A phenylalanine on one strand of the target lay beneath a cluster of binder side chains. That target was a DUF5067 domain-containing protein from Streptococcus, and its designed partner was a 77-residue minibinder.

Target sequence: MTFKSKDGTYILEHASADFGYDKVKEVSDYQSNWTKEDYDKLTVGTQADLLKGTRLSDVVSNHSEASFSTHELTQTDEGDLTQKVSLSFYDYSPGSGKLKTVHLTFDYDKRENEYFLTDKSDE

Starting binder: MEVLKDFLKEEGFKSAHMEFSFSNGKTLIIDIEQISDTEYEVIFEIGDKREVKIVPISKYQKEIAFYAYEFLEKNLN

Folding the sequences together gives this model.
Amino acid sequence: MTFKSKDGTYILEHASADFGYDKVKEVSDYQSNWTKEDYDKLTVGTQADLLKGTRLSDVVSNHSEASFSTHELTQTDEGDLTQKVSLSFYDYSPGSGKLKTVHLTFDYDKRENEYFLTDKSDE
Amino acid sequence: MEVLKDFLKEEGFKSAHMEFSFSNGKTLIIDIEQISDTEYEVIFEIGDKREVKIVPISKYQKEIAFYAYEFLEKNLN
């Protein structure tokens, strides 16, 4: 990844973007639909078996209410490219059986052209 | 920048914070905030250099990419 200018060529080593979908003025504006049952069904993949992880496309089909997303791209010294997406879901006053927070991280697999869950946490 | 254009494919956001770290040790920061139904405020920073642009949401991908390129061309060195 490069940027070419009149003064030379520069290598882009890392890029990230954090998106917010609500202009939050108070914490009470956040709502989420995550239940512990749905959260517990999520499967976390590993480096040895990334495809074991729940697909990003399956998660967002049922949970489009993320408060924030983060997209990250990193190029290693060997030229390998890693791509990650993280989603954060918040619920200010969750009802019974619902989670206050859910944080999910997905790693990209270029062969499947899909992101797979590699980390989950809740509160 | 193709990475920036890929990030800008994201739609419907109210705010964004983007960072682009280059091999010369400099980092471009782009902060975007929706300030009205039709406009984003976009702040570009690298080191002590800073510029602010108001762009229409209807053209945000093209205008932000253009201003980012122009800002980098002036300030990345």

The phenylalanine was target F19. The binder's first strand paired backbone to backbone with the target from I11 to G20, while its first helix rested near target A17 and H71, and its second against target F3. Structures and outcomes alike were computed: a prediction, not an assay, decided each comparison. Every trial began from the best design so far, the parent.

## Trial 1

We begin with M1L, F7Y, M18D and S23D. Binder M1 grazed target F3, F7 covered target A15 to A17 and H71, M18 lay on target A17 and F19, and S23 hydrogen-bonded to target I11.

The variant scored far below the parent and could not be placed reliably. Putting a charge on the greasy patch under position 18 was a plausible cause, though no mutation was isolated.

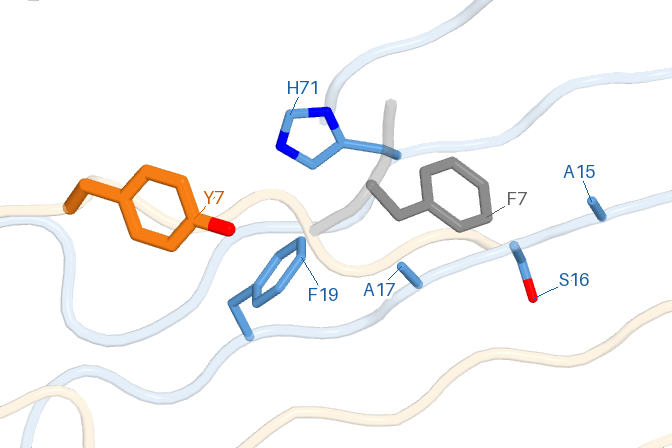
F7Y laid onto the parent's pose, with the old side chain gray, the new orange, and target A17, F19 and H71 blue. Throughout, dashed lines are the polar contacts of just the one model drawn; the text goes by what most predictions agree on, which may be fewer bonds.

## Trial 2

F7M alone replaced that same first-helix ring with a flexible, nonpolar chain. Predicted binding was about unchanged, and the parent stayed. Methionine lost target H71 but still covered A15 to A17, suggesting that this patch did not require an aromatic ring.

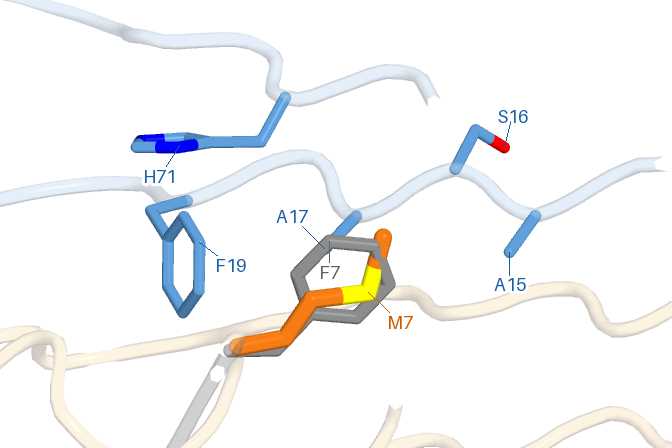
F7M beside target A15, S16, A17 and H71.

## Trial 3

E10Q removed the charge from a binder loop residue that touched target F19 and hydrogen-bonded to Y21. The calculation favored it, and it became the parent.

Glutamine kept both interactions and shifted its other packing from target Y21 to H71. A neutral amide probably sat more comfortably among these rings than a carboxylate, which is costly to strip of water.

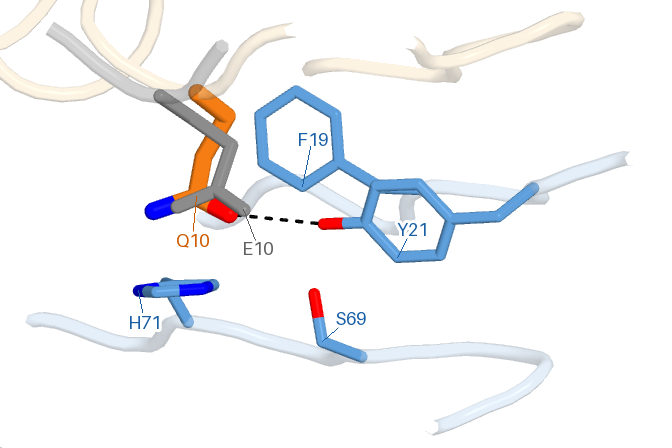
E10Q among target F19, Y21 and H71.

## Trial 4

In the first helix, E2F changed a residue that only brushed target M1. The predicted effect was negative. The ring made no more contact than glutamate had, and elsewhere binder F22 lost target Y10 while other contacts formed. Nothing local explained the decline.

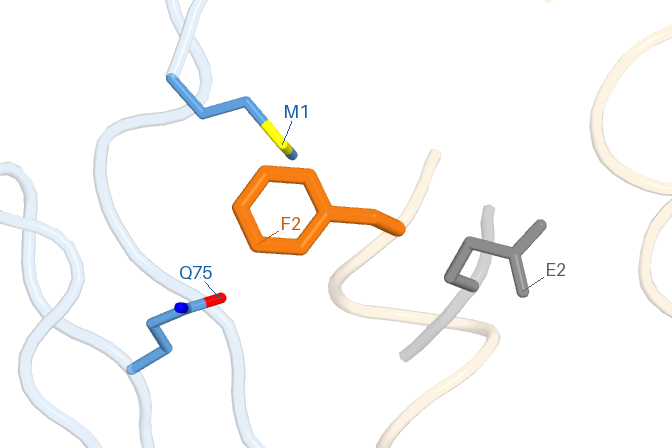
E2F near target M1 and Q75.

## Trial 5

Next, A16R put a long, charged side chain on the pairing strand, where alanine had nestled against target F19. It was predicted to impair binding severely, and no dependable arrangement emerged. Most likely, a spot that suited a methyl group could not accommodate arginine's bulk or charge.

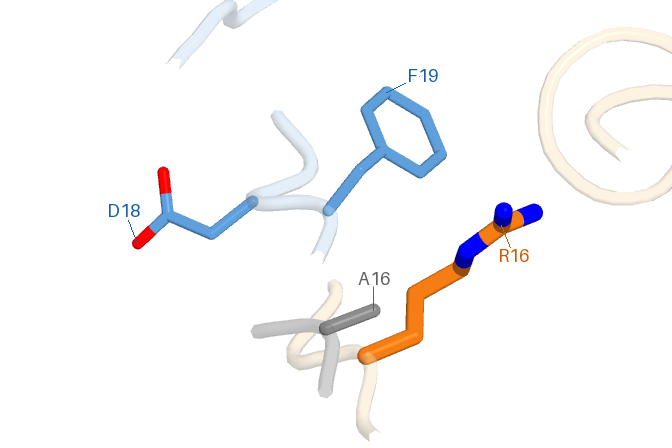
A16R beside target D18 and F19.

## Trial 6

E19R placed arginine further along that strand, at a residue whose backbone bonded to target S16. It scored level with the parent and was not kept. The bond persisted, as one might expect of an interaction that used no side-chain atoms.

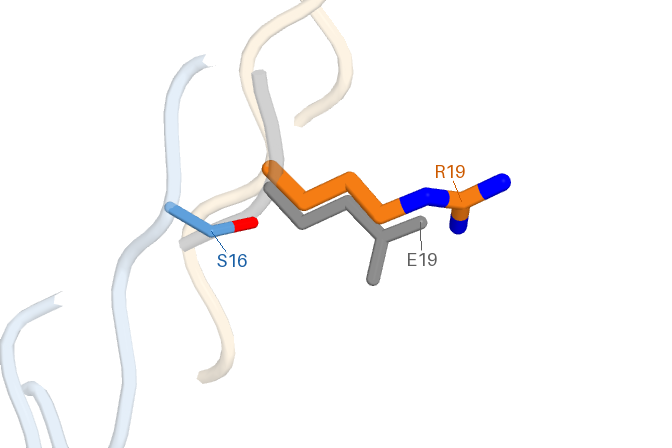
E19R opposite target S16.

## Trial 7

K14R and S21D sat near opposite ends of the strand. Binder K14 paired with target G20 and touched D22, while binder S21 paired with target E13 and H14.

This variant was predicted to bind more tightly, and both mutations were carried forward. Arginine reproduced lysine's contacts, whereas aspartate added packing and a hydrogen bond to target H14. That made S21D the likelier contributor, although neither was tested alone.

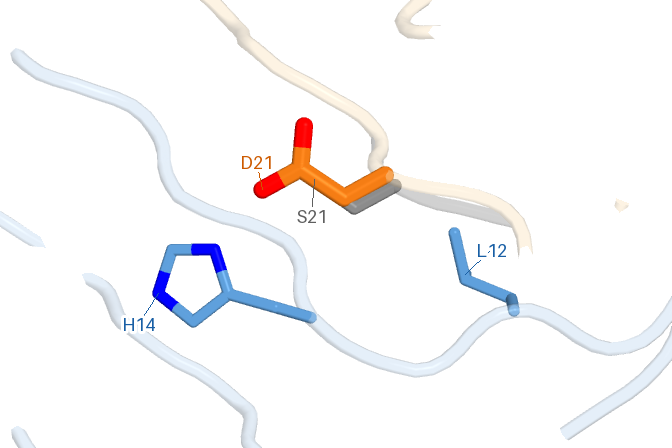
S21D with target L12 and H14.

## Trial 8

R14Y replaced the new arginine beside target D22, and S23N changed the loop serine against target I11 and E13. The calculation was indifferent, so the parent stood.

Tyrosine reached target Y21 and K23, and asparagine added a bond to the target I11 backbone, but binder E73 lost its bond to target S5. The extra contacts brought no evident net benefit.

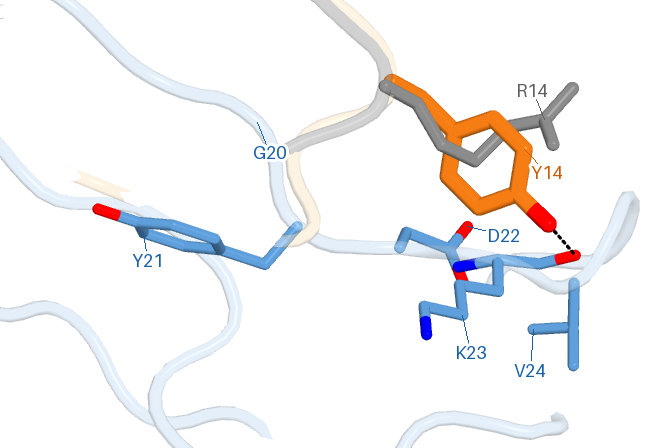
R14Y alongside target G20 to V24.

## Trial 9

Now consider Q10M, E11D, F22Q and L72I together. Binder Q10 bonded to target Y21, which E11 skimmed. On the strand, F22 rested on target Y10 and L12, and in the second helix L72 met target F3.

The combination was strongly disfavored, and the binder sat differently. Its Q22 left target L12 and bonded to D7, while its M10 could not keep the bond to target Y21. Losing a hydrophobic anchor at position 22 may have driven the move.

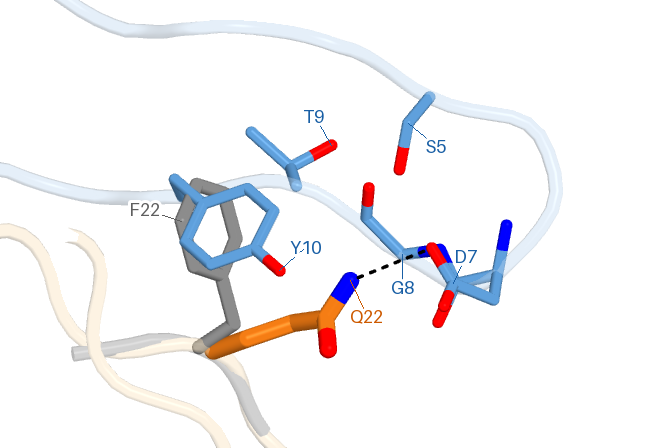
F22Q near target D7 to Y10, with the parent laid onto the variant's pose.

## Trial 10

E11D returned with three strand mutations, M18K, E19F and D21Q. In the parent, E11 skimmed target Y21, M18 covered target A17 and F19, E19 paired with target S16, and D21 bonded to target H14.

Predicted binding was much weaker. The strands still paired, but lysine now lay on a nonpolar patch, glutamine lacked the extra bond to target H14, and binder V3 lost target L12 and L73. Any of these could have contributed.

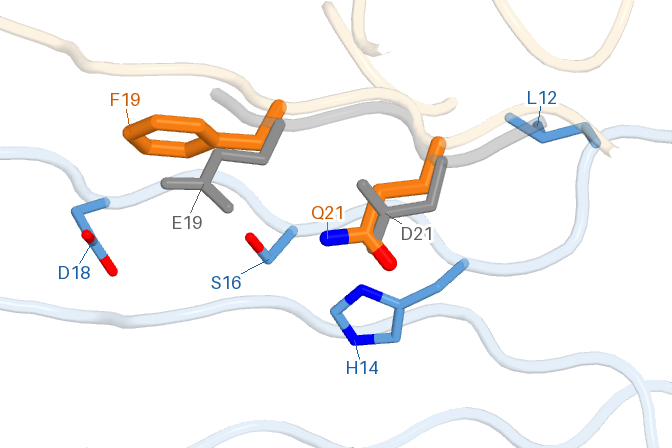
D21Q and E19F across from target H14, S16 and D18.

## Trial 11

S23F enlarged the serine beside target I11 and E13, while E73H replaced a second-helix residue bonded to target S5 and K6. The predicted effect was neutral, and neither was retained.

The ring added contacts with target L12, T76 and D77, while histidine made no lasting contact. Either gain and loss cancelled, or neither mattered much.

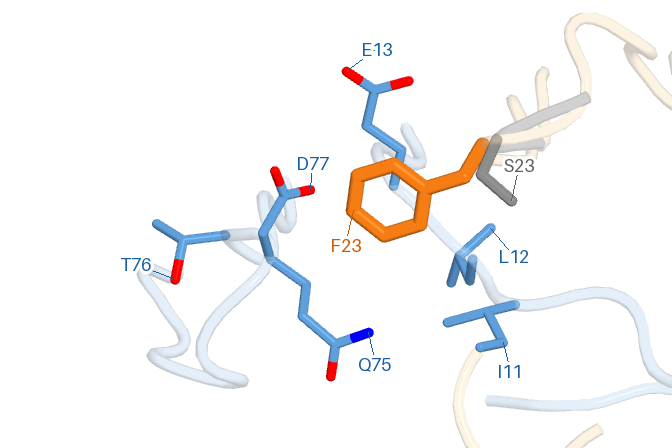
S23F amid target I11, E13, T76 and D77.

## Trial 12

R14K, A16H, M18V and S23Y ran along the paired edge. Binder R14 had touched target D22, A16 and M18 shared target F19, and S23 adjoined target I11.

The design scored far below the parent, with no trustworthy placement. As with A16R, crowding at position 16 was a reasonable suspect, though the shorter, branched valine might also have hurt.

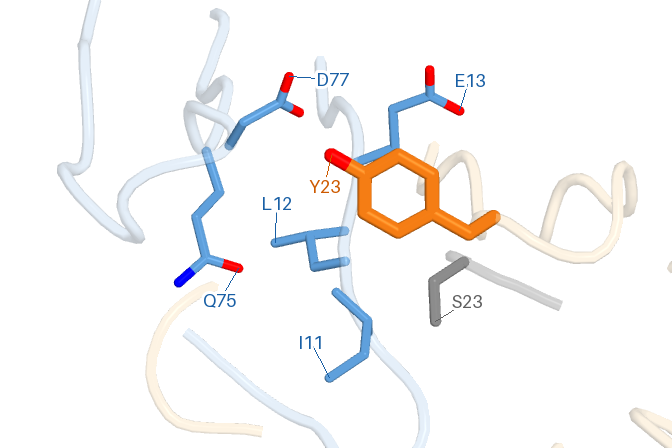
S23Y near target I11, E13 and D77.

## Trial 13

F7N made the helix position over target A15 to A17, H71 and L73 polar, and Q10L removed the amide bonded to target Y21. Together they were predicted to impair binding greatly, leaving no reliable complex to inspect. Since methionine had been tolerated at position 7, lost hydrophobic cover seemed a better explanation than lost aromaticity, but Q10L could have shared the blame.

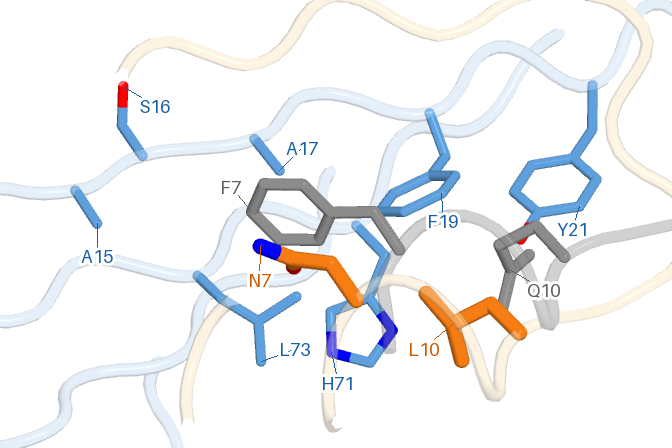
F7N and Q10L with target A17, F19, Y21 and H71.

## Trial 14

Here the mutations were Q10I, E11W, R14E and L76N. Binder Q10 and E11 had neighbored target Y21, R14 had touched target D22, and L76, near the chain's end, had leaned on target F3 and Y10.

The calculation heavily disfavored the set. Isoleucine touched target Y21 without a hydrogen bond, tryptophan hardly engaged, and asparagine lost target F3. Glutamate traded target D22 for K23, perhaps through charge repulsion. The costs could not be separated.

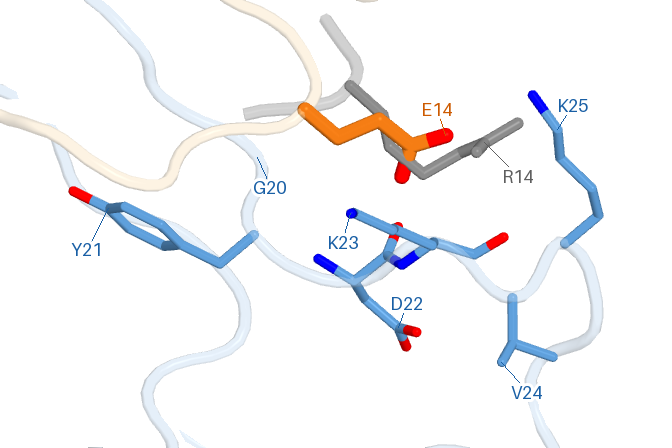
R14E beside target G20 to K25.

## Trial 15

Q10F and F13L altered the binder loop over target F19 and Y21. With them came N24W, at a residue glancing off target Y10, and L72V, at one resting on target F3.

The predicted effect was strongly negative. Tryptophan spread over target D7, G8 and Y10, and leucine and valine kept their predecessors' partners. However, the hydrogen bonds to target Y21 and S5 disappeared, which may have been part of the cost.

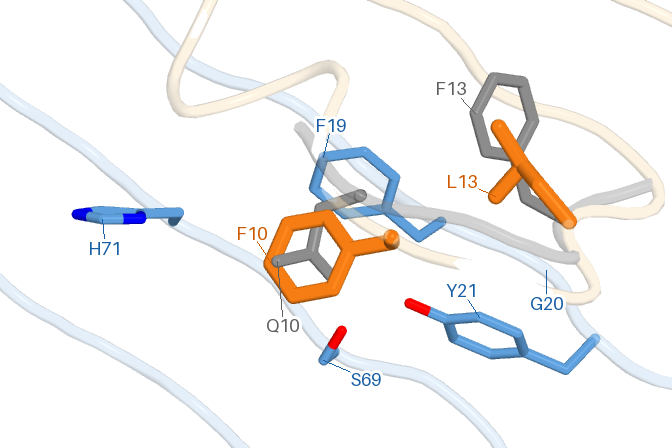
Q10F and F13L around target F19, Y21 and H71.

## Trial 16

R14Y and S23N, by target D22 and I11 respectively, reappeared with K62E and L72F in the second helix. Binder K62 had no persistent target partner, and L72 touched target F3.

This design was predicted to bind more tightly and replaced the parent. Binder Y14 and N23 repeated their trial 8 contacts, and F72 met both target F3 and Y10, although binder E73 lost its hydrogen bonds. Because the first two mutations had been neutral together, the gain probably involved L72F or K62E. Aromatic packing offered the more visible explanation, but a longer-range charge effect remained possible.

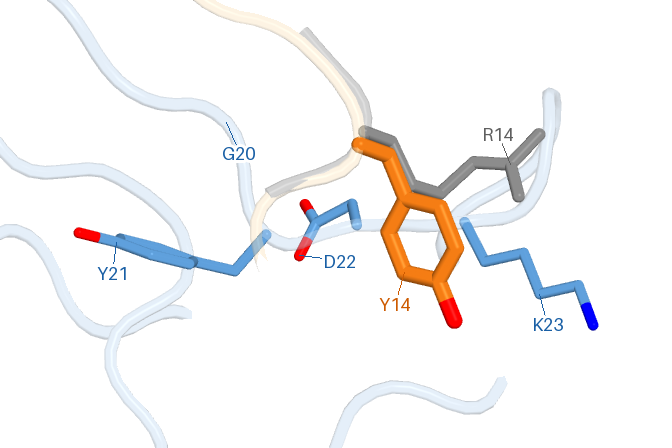
R14Y with target G20, Y21, D22 and K23.

## What the predictions favored

The trial 16 design was the best overall and scored far above the start, carrying E10Q, K14Y, S21D, S23N, K62E and L72F.

Final binder: MEVLKDFLKQEGFYSAHMEFDFNNGKTLIIDIEQISDTEYEVIFEIGDKREVKIVPISKYQEEIAFYAYEFFEKNLN

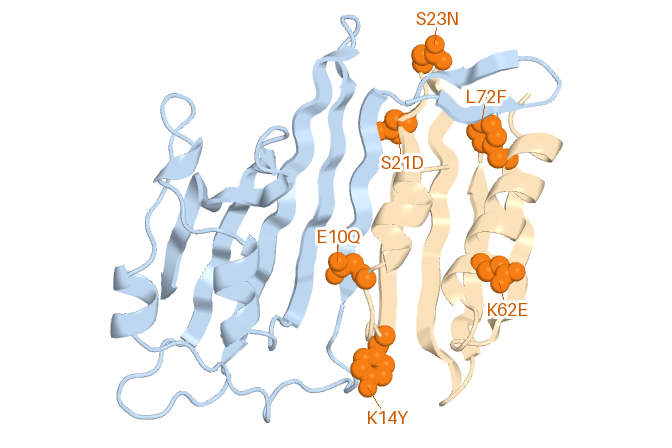
The final complex, with the target pale blue, the binder pale orange, and side chains that differ from the start as orange spheres.

For this target, the predictions favored a binder whose residues 14 to 23 paired with the target's backbone and presented a nonpolar face: a small A16 and a longer M18 against target F19, then F20 and F22 around target L12. Beside them, binder position 7 took phenylalanine or methionine, and position 10 did best as a neutral amide bonded to target Y21. Aspartate at 21, facing target H14, and phenylalanine at 72, against target F3 and Y10, were favored only in combinations. Binder positions 14, 19 and 23, which paired through their backbones, tolerated quite different side chains.

The calculation argued most directly against arginine at binder position 16 and, less strongly, phenylalanine at 2. Combined mutations also cautioned against other bulk at 16, charge at 18, polar residues at 7 or 22, and giving up the hydrogen bond at 10.